Binding the ubiquitin-like protease domain of Acereae: a worked study of a 72-residue minibinder

How does a small protein hold on to a surface that is greasy in one place and charged in the next? The target is a ubiquitin-like protease family profile domain-containing protein from Acereae. Its site offers an exposed strand whose backbone can pair with another strand, helices lined with oily side chains, and acidic residues scattered among them. A binder must cover the oil without burying a charge that has no partner. Everything below, from the structures to the verdicts on binding, was computed; none of it was measured in a laboratory.

Target sequence: MESVLVPCNTGDHWVLCEVFLKEGKVNLYDSLCDRNGKSDRLKDIPGLLYLLPSILKHAGYYAHMKMPPHTSPFTAENIEPTILPQQDDGYSCGAFVCKYAELILFGIPLSSWMDMFGQKDIPTIRQAMAFEIFVNGELC
Starting binder sequence: RDHRAIAMIQLKGGRVDPGEARFIAAYLRLIARRKGYEVPAGPPLDTARERREQAFRLISRAVRSVLRQRDR

This is the structural model for those sequences.
């Protein structure tokens, strides 16, 4: 599977786009979904969705994979908040994005995420992340 | 088997807290290295004209990283 994880700032909020290169689709991880289970940030990514085929062409993806270029913009859906940990404040989105990306990179199934962490864990998660950054020399 | 890369971008104009952006980038670089993935340099810049160009450049680099991993 080939994917690019794209942490995206949308002006005052962070979300994570998981871009599946071959399939031409994007999963949007938003810790601040609305009451209808939708991410308002879906309105902010069409420019990216339209650009992705040109990016893949420029990077040589289609030639390398011996596949025809995508003829339509990438599609996108947000992950349903019933299975995705949600923030209940106005400032934790960065920590949620870091945790989503971590769980994806480590291959942890989405079905287990709600049982692993939530808003109540964010202060501890931030401290643990800061400690890992400090001891591993990622500061500067 | 799985080939992944990370590209951190700004989609929409507004205020990006540089400290938060650096924190996110630093943490994701750390976990990406532990899994053997390449990572982008630093946090994105907030310039209205350059957001599309930056997204193009950073994601292109990430896609090329995926292709290199595929080739070893």
């Amino acid at each position: 599977m080939e994917s690019v994880l794209v942490p995206c700032n949308t002006g005052d909020h962070w979300v994570l786009c998981e871009v599946f290169l071959k399939e031409g689709k994007v999963n949007l991880y938003d810790s601040l979904c609305d009451r209808n289970g939708k991410s308002d940030r879906l309105k902010d990514i069409p420019g990216l969705l339209y650009l992705l085929p040109s990016i893949l062409k420029h990077a040589g993806y289609y030639a390398h994979m011996k596949m025809p270029p995508h003829t339509s913009p990438f599609t996108a859906e947000n992950i349903e908040p019933t299975i995705l940990p949600q923030q209940d404040d106005g400032y934790s989105c960065g920590a949620f994005v870091c945790k989503y990306a971590e769980l994806i990179l480590f291959g942890i199934p989405l079905s287990s995420w709600m049982d692993m962490f939530g808003q109540k864990d964010i202060p501890t998660i931030r401290q643990a992340m800061a400690f890992e950054i400090f001891v591993n020399g990622e500061l500067c | 088997r799985d080939h992944r890369a990370i590209a951190m971008i700004q989609l929409k104009g507004g205020r990006v807290d540089p400290g938060e952006a650096r924190f996110i980038a630093a943490y994701l670089r750390l976990i990406a290295r532990r899994k053997g993935y390449e990572v982008p340099a630093g946090p994105p810049l907030d310039t209205a004209r350059e957001r599309r160009e930056q997204a193009f450049r950073l994601i292109s680099r990430a896609v090329r990283s995926v292709l290199r991993q595929r080739d070893r």

In the starting model, binder strand 1 (residues 2 to 9) runs along the target's M1 to N9, joined largely by backbone hydrogen bonds. Binder helix 1 lies against the target's C98, E102, L105, M129 and I133. Binder helix 2 covers the target's L51, I55, A59, Y61 and H64. Each step below changes two residues of the reference, which is the best design so far; at first, that is the starting design.

Problem 1. The mutations are R4V + R52L. In strand 1, R4 hydrogen-bonds to the target's S3, forms a salt bridge with its E18 and lies against its L105. In helix 2, R52 touches the target's L51. What happens when both arginines become oily?

Solution 1. The design is less likely to bind, by the model, and the reference stays. V4 keeps L105 and gains the target's L5, but loses S3 and E18; L52 still touches L51. A likely reason is that valine, being uncharged, leaves the acidic E18 unpaired, though R52L is not tested separately.

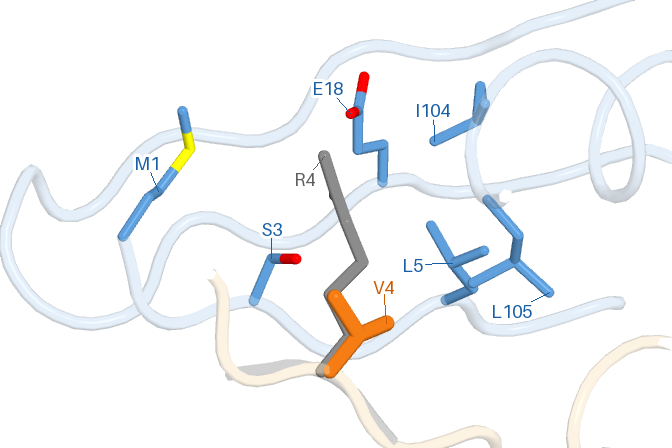
Close-up of R4V, with the old side chain in gray, the new one in orange and target residues including S3, E18 and L105 in blue. Dashes in these pictures mark polar contacts in a single prediction; the discussion ignores those that don't recur across predictions.

Problem 2. Both mutations are in helices: R22M + A62L. R22, in helix 1, has no lasting contact with the target. A62, in helix 2, rests on the target's V4. Does more oily surface change the prediction?

Solution 2. By the model, this version is about as likely to bind, so the reference is unchanged. M22 still finds no partner, and L62 meets the same V4. Elsewhere A21, K35 and R52 lose contacts with the target's W14, L105 and L51. The larger leucine probably adds little because it reaches no new residue.

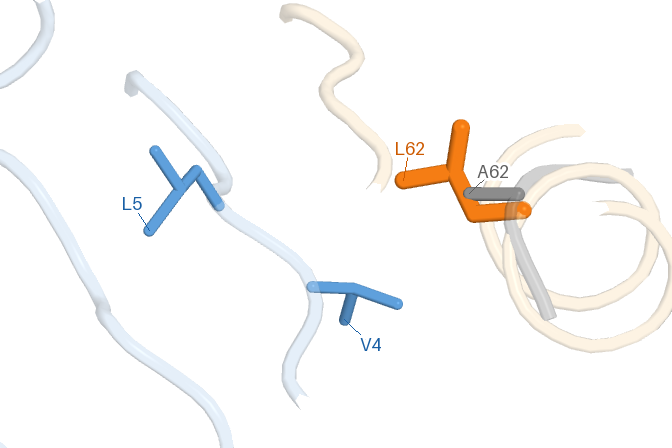
Close-up of A62L beside the target's V4 and L5.

Problem 3. Two neighbors in strand 1 change together: R4E + A5L. R4 has the contacts described in Problem 1, while A5 makes backbone hydrogen bonds to the target's S3 and L5. What follows from reversing one charge and enlarging the next side chain?

Solution 3. Much less likely to bind, by the model; the reference stays. The backbone bonds to S3 and L5 now come from E4, and binder L5 touches the target's L5 instead. H3 loses its backbone bond to the target's M1. New contacts from L28, R64 and R70 do not rescue the prediction. Glutamate cannot form the salt bridge with E18, since both are negative, which probably hurts; the share due to A5L is unknown.

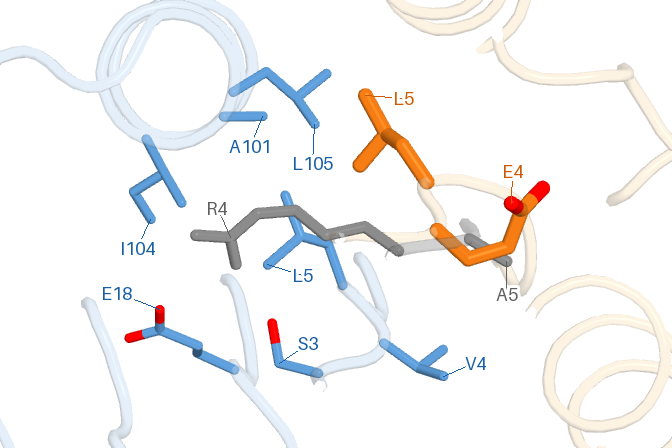
Close-up of R4E and A5L near the target's S3, L5, E18 and L105.

Problem 4. The mutations are H3Y + S60A. In strand 1, H3 makes backbone hydrogen bonds to the target's M1 and S3. In helix 2, S60 sits loosely near the target's I55, H58 and A59. How does the design fare with a tyrosine in the strand and a plainer residue in the helix?

Solution 4. The model rates it more likely to bind, and both mutations are carried into the reference. Y3 keeps the backbone bonds and adds contact with the target's E2. A60 stays as loosely placed as S60 was. R4 also gains the target's I104, and R70 gains E2. The larger aromatic side chain may help by covering more of the strand's end, but the pair was judged together.

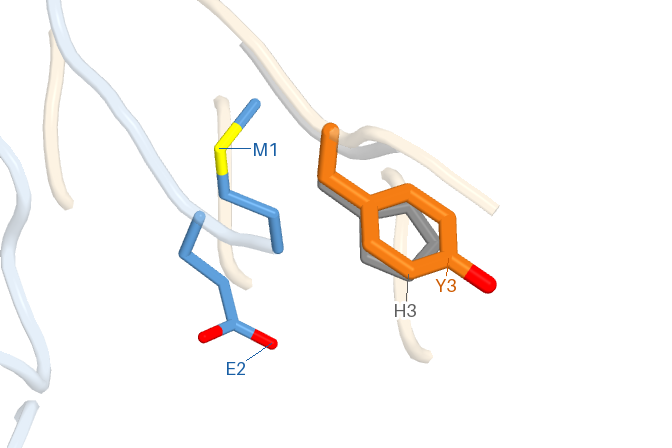
Close-up of H3Y beside the target's M1 and E2.

Problem 5. Now take M8Y + L11D. M8, in strand 1, touches the target's P7 and W14. L11, in the loop that follows, touches C8, T10 and I45 and makes a backbone hydrogen bond to N9. What do a bulky phenol and an acid do here?

Solution 5. This design is much less likely to bind, by the model, so the reference is kept. Y8 holds P7 but loses W14. D11 retains only the backbone bond to N9. A charged side chain is a poor replacement for leucine beside C8 and I45, which is the likely trouble, although M8Y may share the blame.

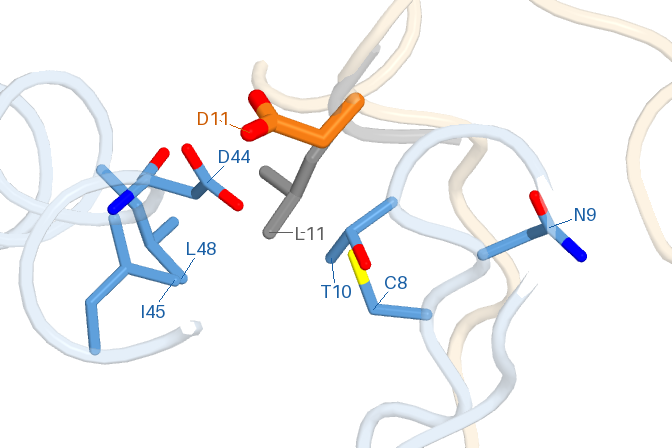
Close-up of L11D among the target's C8, N9, D44 and I45.

Problem 6. The mutations are D2S + P40F. D2, at the start of strand 1, lies against the target's M1. P40, in strand 2, has no lasting contact with the target. Does losing a charge at one place and gaining an aromatic ring at the other matter?

Solution 6. It is more likely to bind, by the model, and D2S and P40F join H3Y and S60A in the reference. The contacts do not explain why. S2 only grazes M1, and F40 still meets nothing on the target. I6 gains the target's L105, while R4 loses both I104 and L105. The credit cannot be divided between the two.

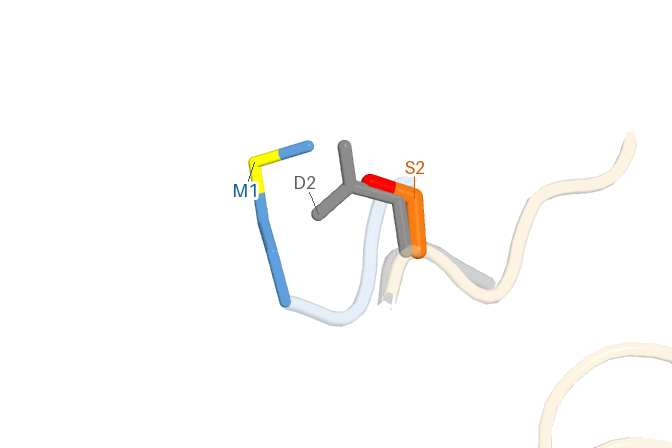
Close-up of D2S beside the target's M1.

Problem 7. R15P + A60S affects two residues at the margin of the interface. R15, in the loop before helix 1, sits loosely near the target's G11; A60 lies near I55, H58 and A59. Is either place sensitive?

Solution 7. Little changes: the design is about as likely to bind, by the model, and the reference stands. P15 and S60 keep the same loose neighbors, while V16 loses the target's N9. With such slight contacts before and after, a small effect is unsurprising.

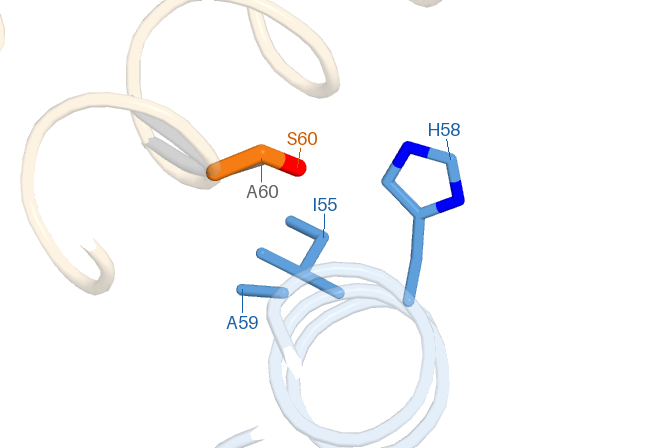
Close-up of A60S near the target's I55, H58 and A59.

Problem 8. The mutations V16I + L30F both enlarge an oily side chain. V16, in the loop before helix 1, touches the target's N9. L30, in helix 1, touches E132 and N136. Does the added size pay?

Solution 8. No gain appears; the model calls it about as likely to bind, and the reference remains. I16 keeps N9, and F30 keeps E132 and N136 while adding E138. These partners are polar or charged, so extra oily surface probably has little to gain from them.

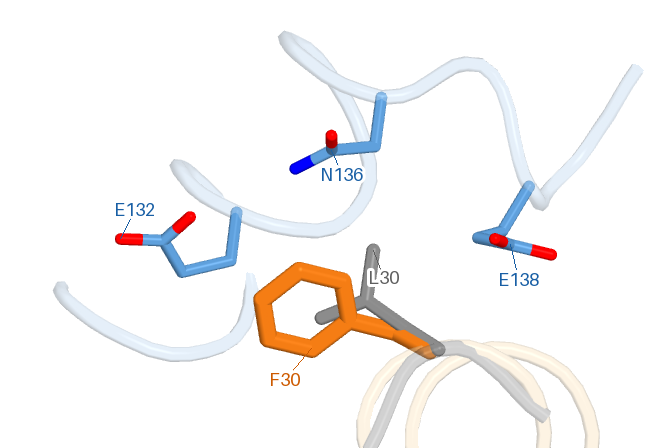
Close-up of L30F beside the target's E132, N136 and E138.

Problem 9. G13I + R34I places isoleucine at two sites. G13, in a loop, comes loosely near the target's G11. R34, in helix 1, lies against the target's F106. Is the arginine's charge needed there?

Solution 9. Apparently not: by the model the design is about as likely to bind. The reference does not change. I13 is no closer to G11, and I34 still touches F106. An oily side chain suits an aromatic ring, which may be why the lost charge costs little.

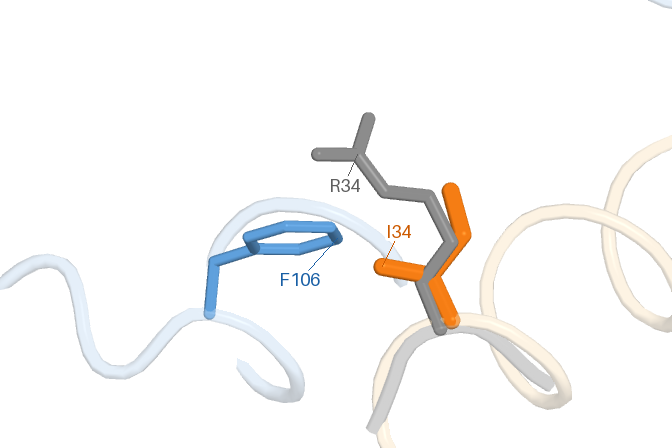
Close-up of R34I beside the target's F106.

Problem 10. Two lysines go in K12G + K35E. K12, in the loop after strand 1, touches the target's T10 and forms a salt bridge with D44. K35, in helix 1, touches L105 and F106. Can the interface spare them?

Solution 10. The prediction barely moves, with the design about as likely to bind, by the model, and the reference kept. G12 gives up T10 and D44 but makes a backbone hydrogen bond to N9. E35 keeps F106 and loses L105. The new backbone bond may offset part of the lost salt bridge.

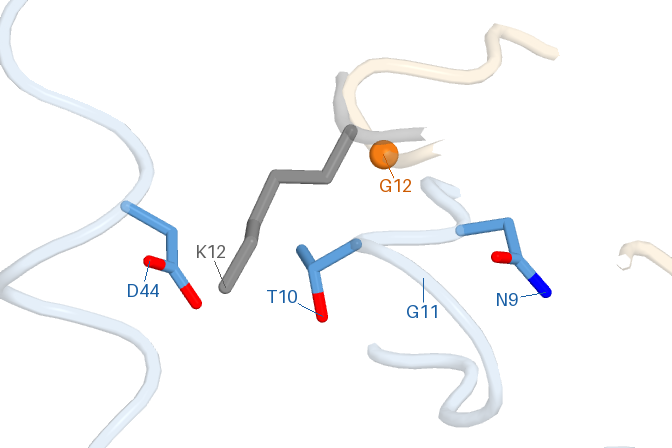
Close-up of K12G near the target's N9, T10 and D44.

Problem 11. F56Y + L67Y adds two hydroxyl groups in helix 2. F56 touches the target's S54, I55 and H58; L67 touches Y61 and H64. Do tyrosines improve on oily residues here?

Solution 11. The design is about as likely to bind, by the model, despite its richer contacts, so the reference stays. Y56 keeps its neighbors and hydrogen-bonds to the backbone of S54. Y67 keeps its own, adds G60 and hydrogen-bonds to the backbone of A59. V63 also gains L56. The contacts alone would suggest a gain, and they don't explain its absence.

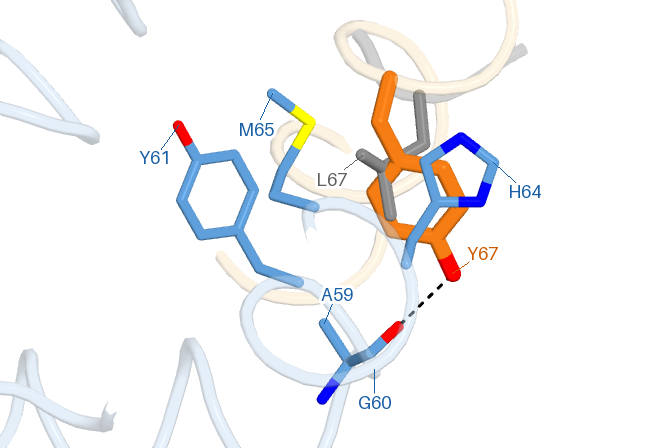
Close-up of L67Y beside the target's A59, G60, Y61 and H64.

Problem 12. Consider L11P + L30V. In the current reference, L11 touches the target's C8 and makes a backbone hydrogen bond to N9, and L30 touches E132 and N136. What is the price of a stiffer loop and a shorter helix side chain?

Solution 12. None that the model detects: it is about as likely to bind, and the reference is retained. P11 still meets C8 but loses the backbone bond to N9. V30 keeps N136 and drops E132. Q10 gains N9 and W14. Proline, unlike the aspartate of Problem 5, remains nonpolar beside C8, which may be why it is tolerated.

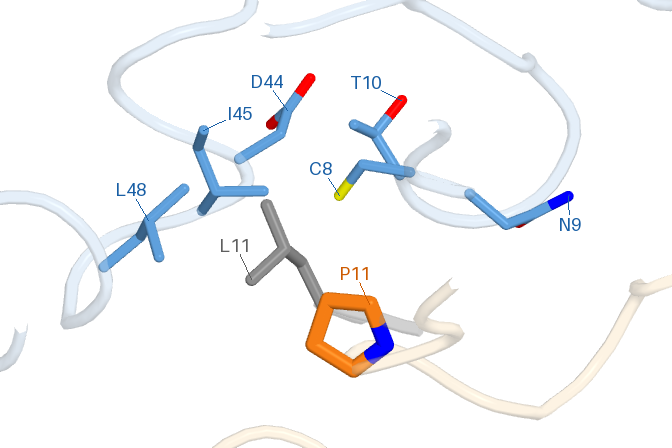
Close-up of L11P near the target's C8, N9 and I45.

Problem 13. R1Q + A7S changes two residues that meet the target through their backbones, R1 with M1 and A7 with L5. Does the side chain matter at such places?

Solution 13. Not noticeably. The model finds the design about as likely to bind, and the reference holds. Q1 and S7 make the same backbone bonds, and I6 gains the target's L5. Since the backbone does the work, these modest side-chain changes probably leave the pairing intact.

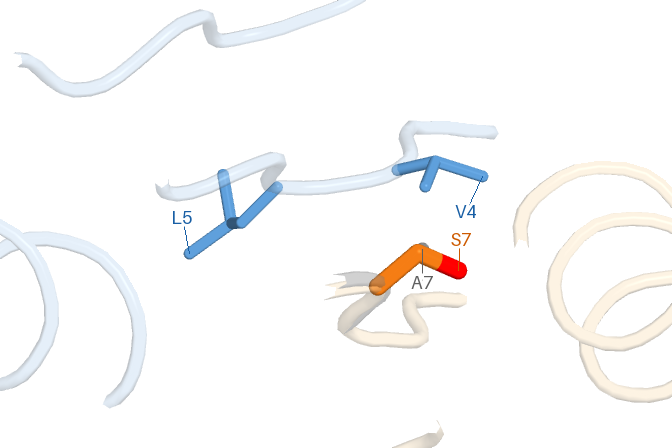
Close-up of A7S beside the target's V4 and L5.

Problem 14. The mutations are S2I + K12E. S2 grazes the target's M1, and K12 again has T10 and its salt bridge with D44. What if the first turns oily and the second reverses its charge?

Solution 14. About as likely to bind, by the model; the reference stays. I2 now rests against M1. E12 sits loosely near N9, T10 and G11, without the salt bridge. R4 gains the target's L5 and L105, while I6 trades L105 for L5 and V66 loses L21. The D44 salt bridge probably contributes little, as K12G also suggested.

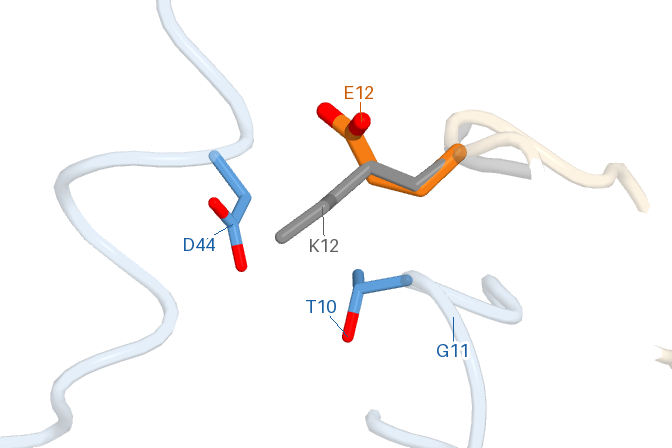
Close-up of K12E near the target's T10, G11 and D44.

Problem 15. Size goes up in one helix and down in the other with L28W + V66G. L28, in helix 1, touches the target's P7. V66, in helix 2, touches E2 and L21. Which way does the balance tip?

Solution 15. The design is much less likely to bind, by the model, and the reference stays. W28 reaches L5, P7, L16, V97, C98 and A101, yet G66 touches nothing. R1 and Y3 lose their backbone bonds to M1, and R4 loses its salt bridge with E18. Tryptophan's bulk may disturb the strand pairing, but the loss of V66 is an equally open suspect.

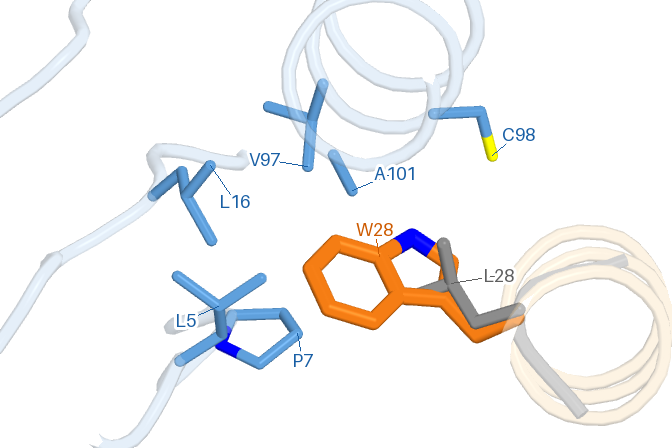
Close-up of L28W among the target's L5, P7, L16, V97, C98 and A101.

Problem 16. Y27K + R33K alters helix 1. Y27 touches the target's C98, E102, M129 and I133 and hydrogen-bonds to E102. R33 has no lasting contact. Can a lysine stand in for the tyrosine?

Solution 16. It seems so: the model makes the design about as likely to bind, and the reference is unchanged. K27 keeps C98 and M129, loses I133 and forms salt bridges with E102 and E132. K33 still touches nothing, while L30 gains E138. Opposite charges probably make up for the lost aromatic contact.

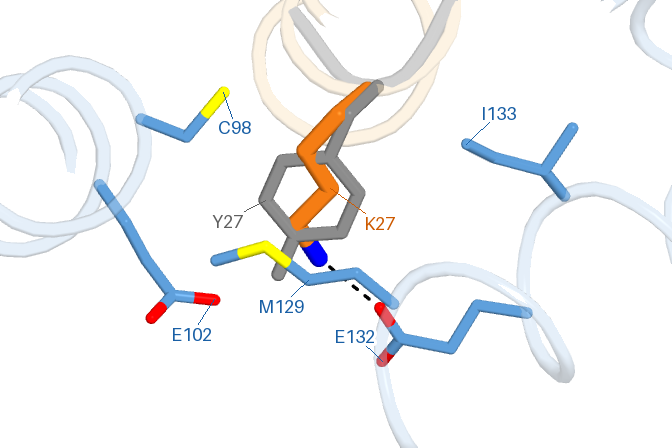
Close-up of Y27K among the target's C98, E102, M129, E132 and I133.

Problem 17. Helix 1 changes again with I24V + L30K. I24 touches the target's W14, G94 and C98; L30 touches E132 and N136. Does a positive charge near E132 help?

Solution 17. The model sees no benefit, rating the design about as likely to bind, so the reference remains. V24 and K30 keep all the old contacts, but no salt bridge to E132 appears. E20 gains one with R126, L28 gains C98, and A21 loses W14. Unchanged contacts at both sites fit the unchanged prediction.

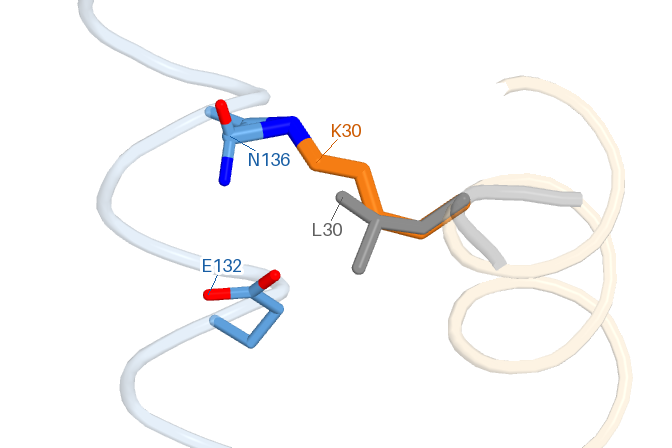
Close-up of L30K beside the target's E132 and N136.

Problem 18. The mutations are K12Q + A26G. K12 has its usual T10 contact and D44 salt bridge, and A26, in helix 1, touches I133. What do a neutral side chain and a bare glycine do?

Solution 18. Once more the design is about as likely to bind, by the model, and the reference stands. Q12 keeps T10 and replaces the salt bridge with a hydrogen bond to D44. G26 only skims I133, and I6 gains the target's L5. Polar Q12 can still satisfy D44, which may be enough at this tolerant position.

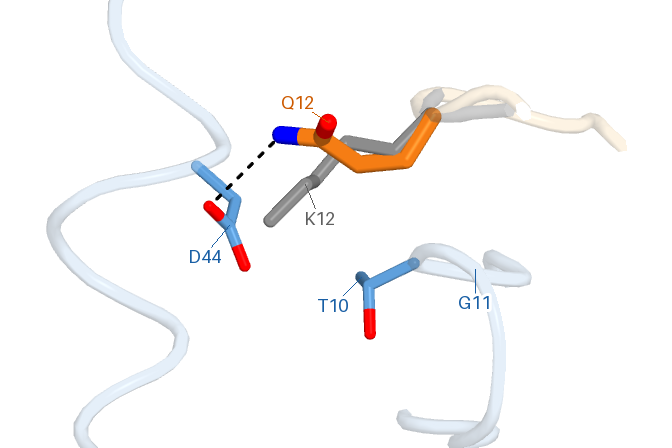
Close-up of K12Q near the target's T10, G11 and D44.

The best design is therefore the starting one with D2S + H3Y + P40F + S60A. By the model, it is much more likely to bind than the start.

Final binder sequence: RSYRAIAMIQLKGGRVDPGEARFIAAYLRLIARRKGYEVFAGPPLDTARERREQAFRLIARAVRSVLRQRDR

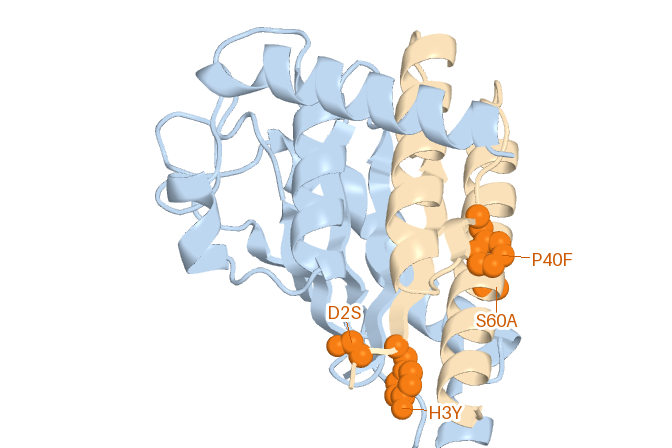
The whole final complex, with the target in pale blue, the binder in pale orange and the side chains that differ from the start as orange spheres.

What does this target want from a binder? The predictions favor a strand laid along the target's M1 to N9, held by backbone hydrogen bonds. Within it, position 4 favors arginine, which can pair with E18: both the oily and the acidic replacement did worse, though each came with a partner. Tyrosine at position 3 and serine at position 2 belong to the two pairs that improved the prediction; isoleucine at position 2 was tolerated too. Position 11 favors a nonpolar residue beside C8, as leucine and proline both served, while aspartate appeared in a much poorer design.

In helix 1, position 27 accepts either a tyrosine or a lysine facing the acidic E102, and position 34 an arginine or an isoleucine against F106. Position 30 tolerates many side chains. In helix 2, oily or aromatic residues at positions 56 and 67 suit the patch around I55, Y61 and H64. Position 12 is forgiving, even of lost charge pairing with D44.

The predictions advise against an acid at position 4 or 11. They also urge caution with a bulkier residue at position 5, 8 or 28 and with glycine at position 66, though none of these was tested alone. More contacts did not reliably mean a better prediction, so a new contact is best weighed against what the strand loses.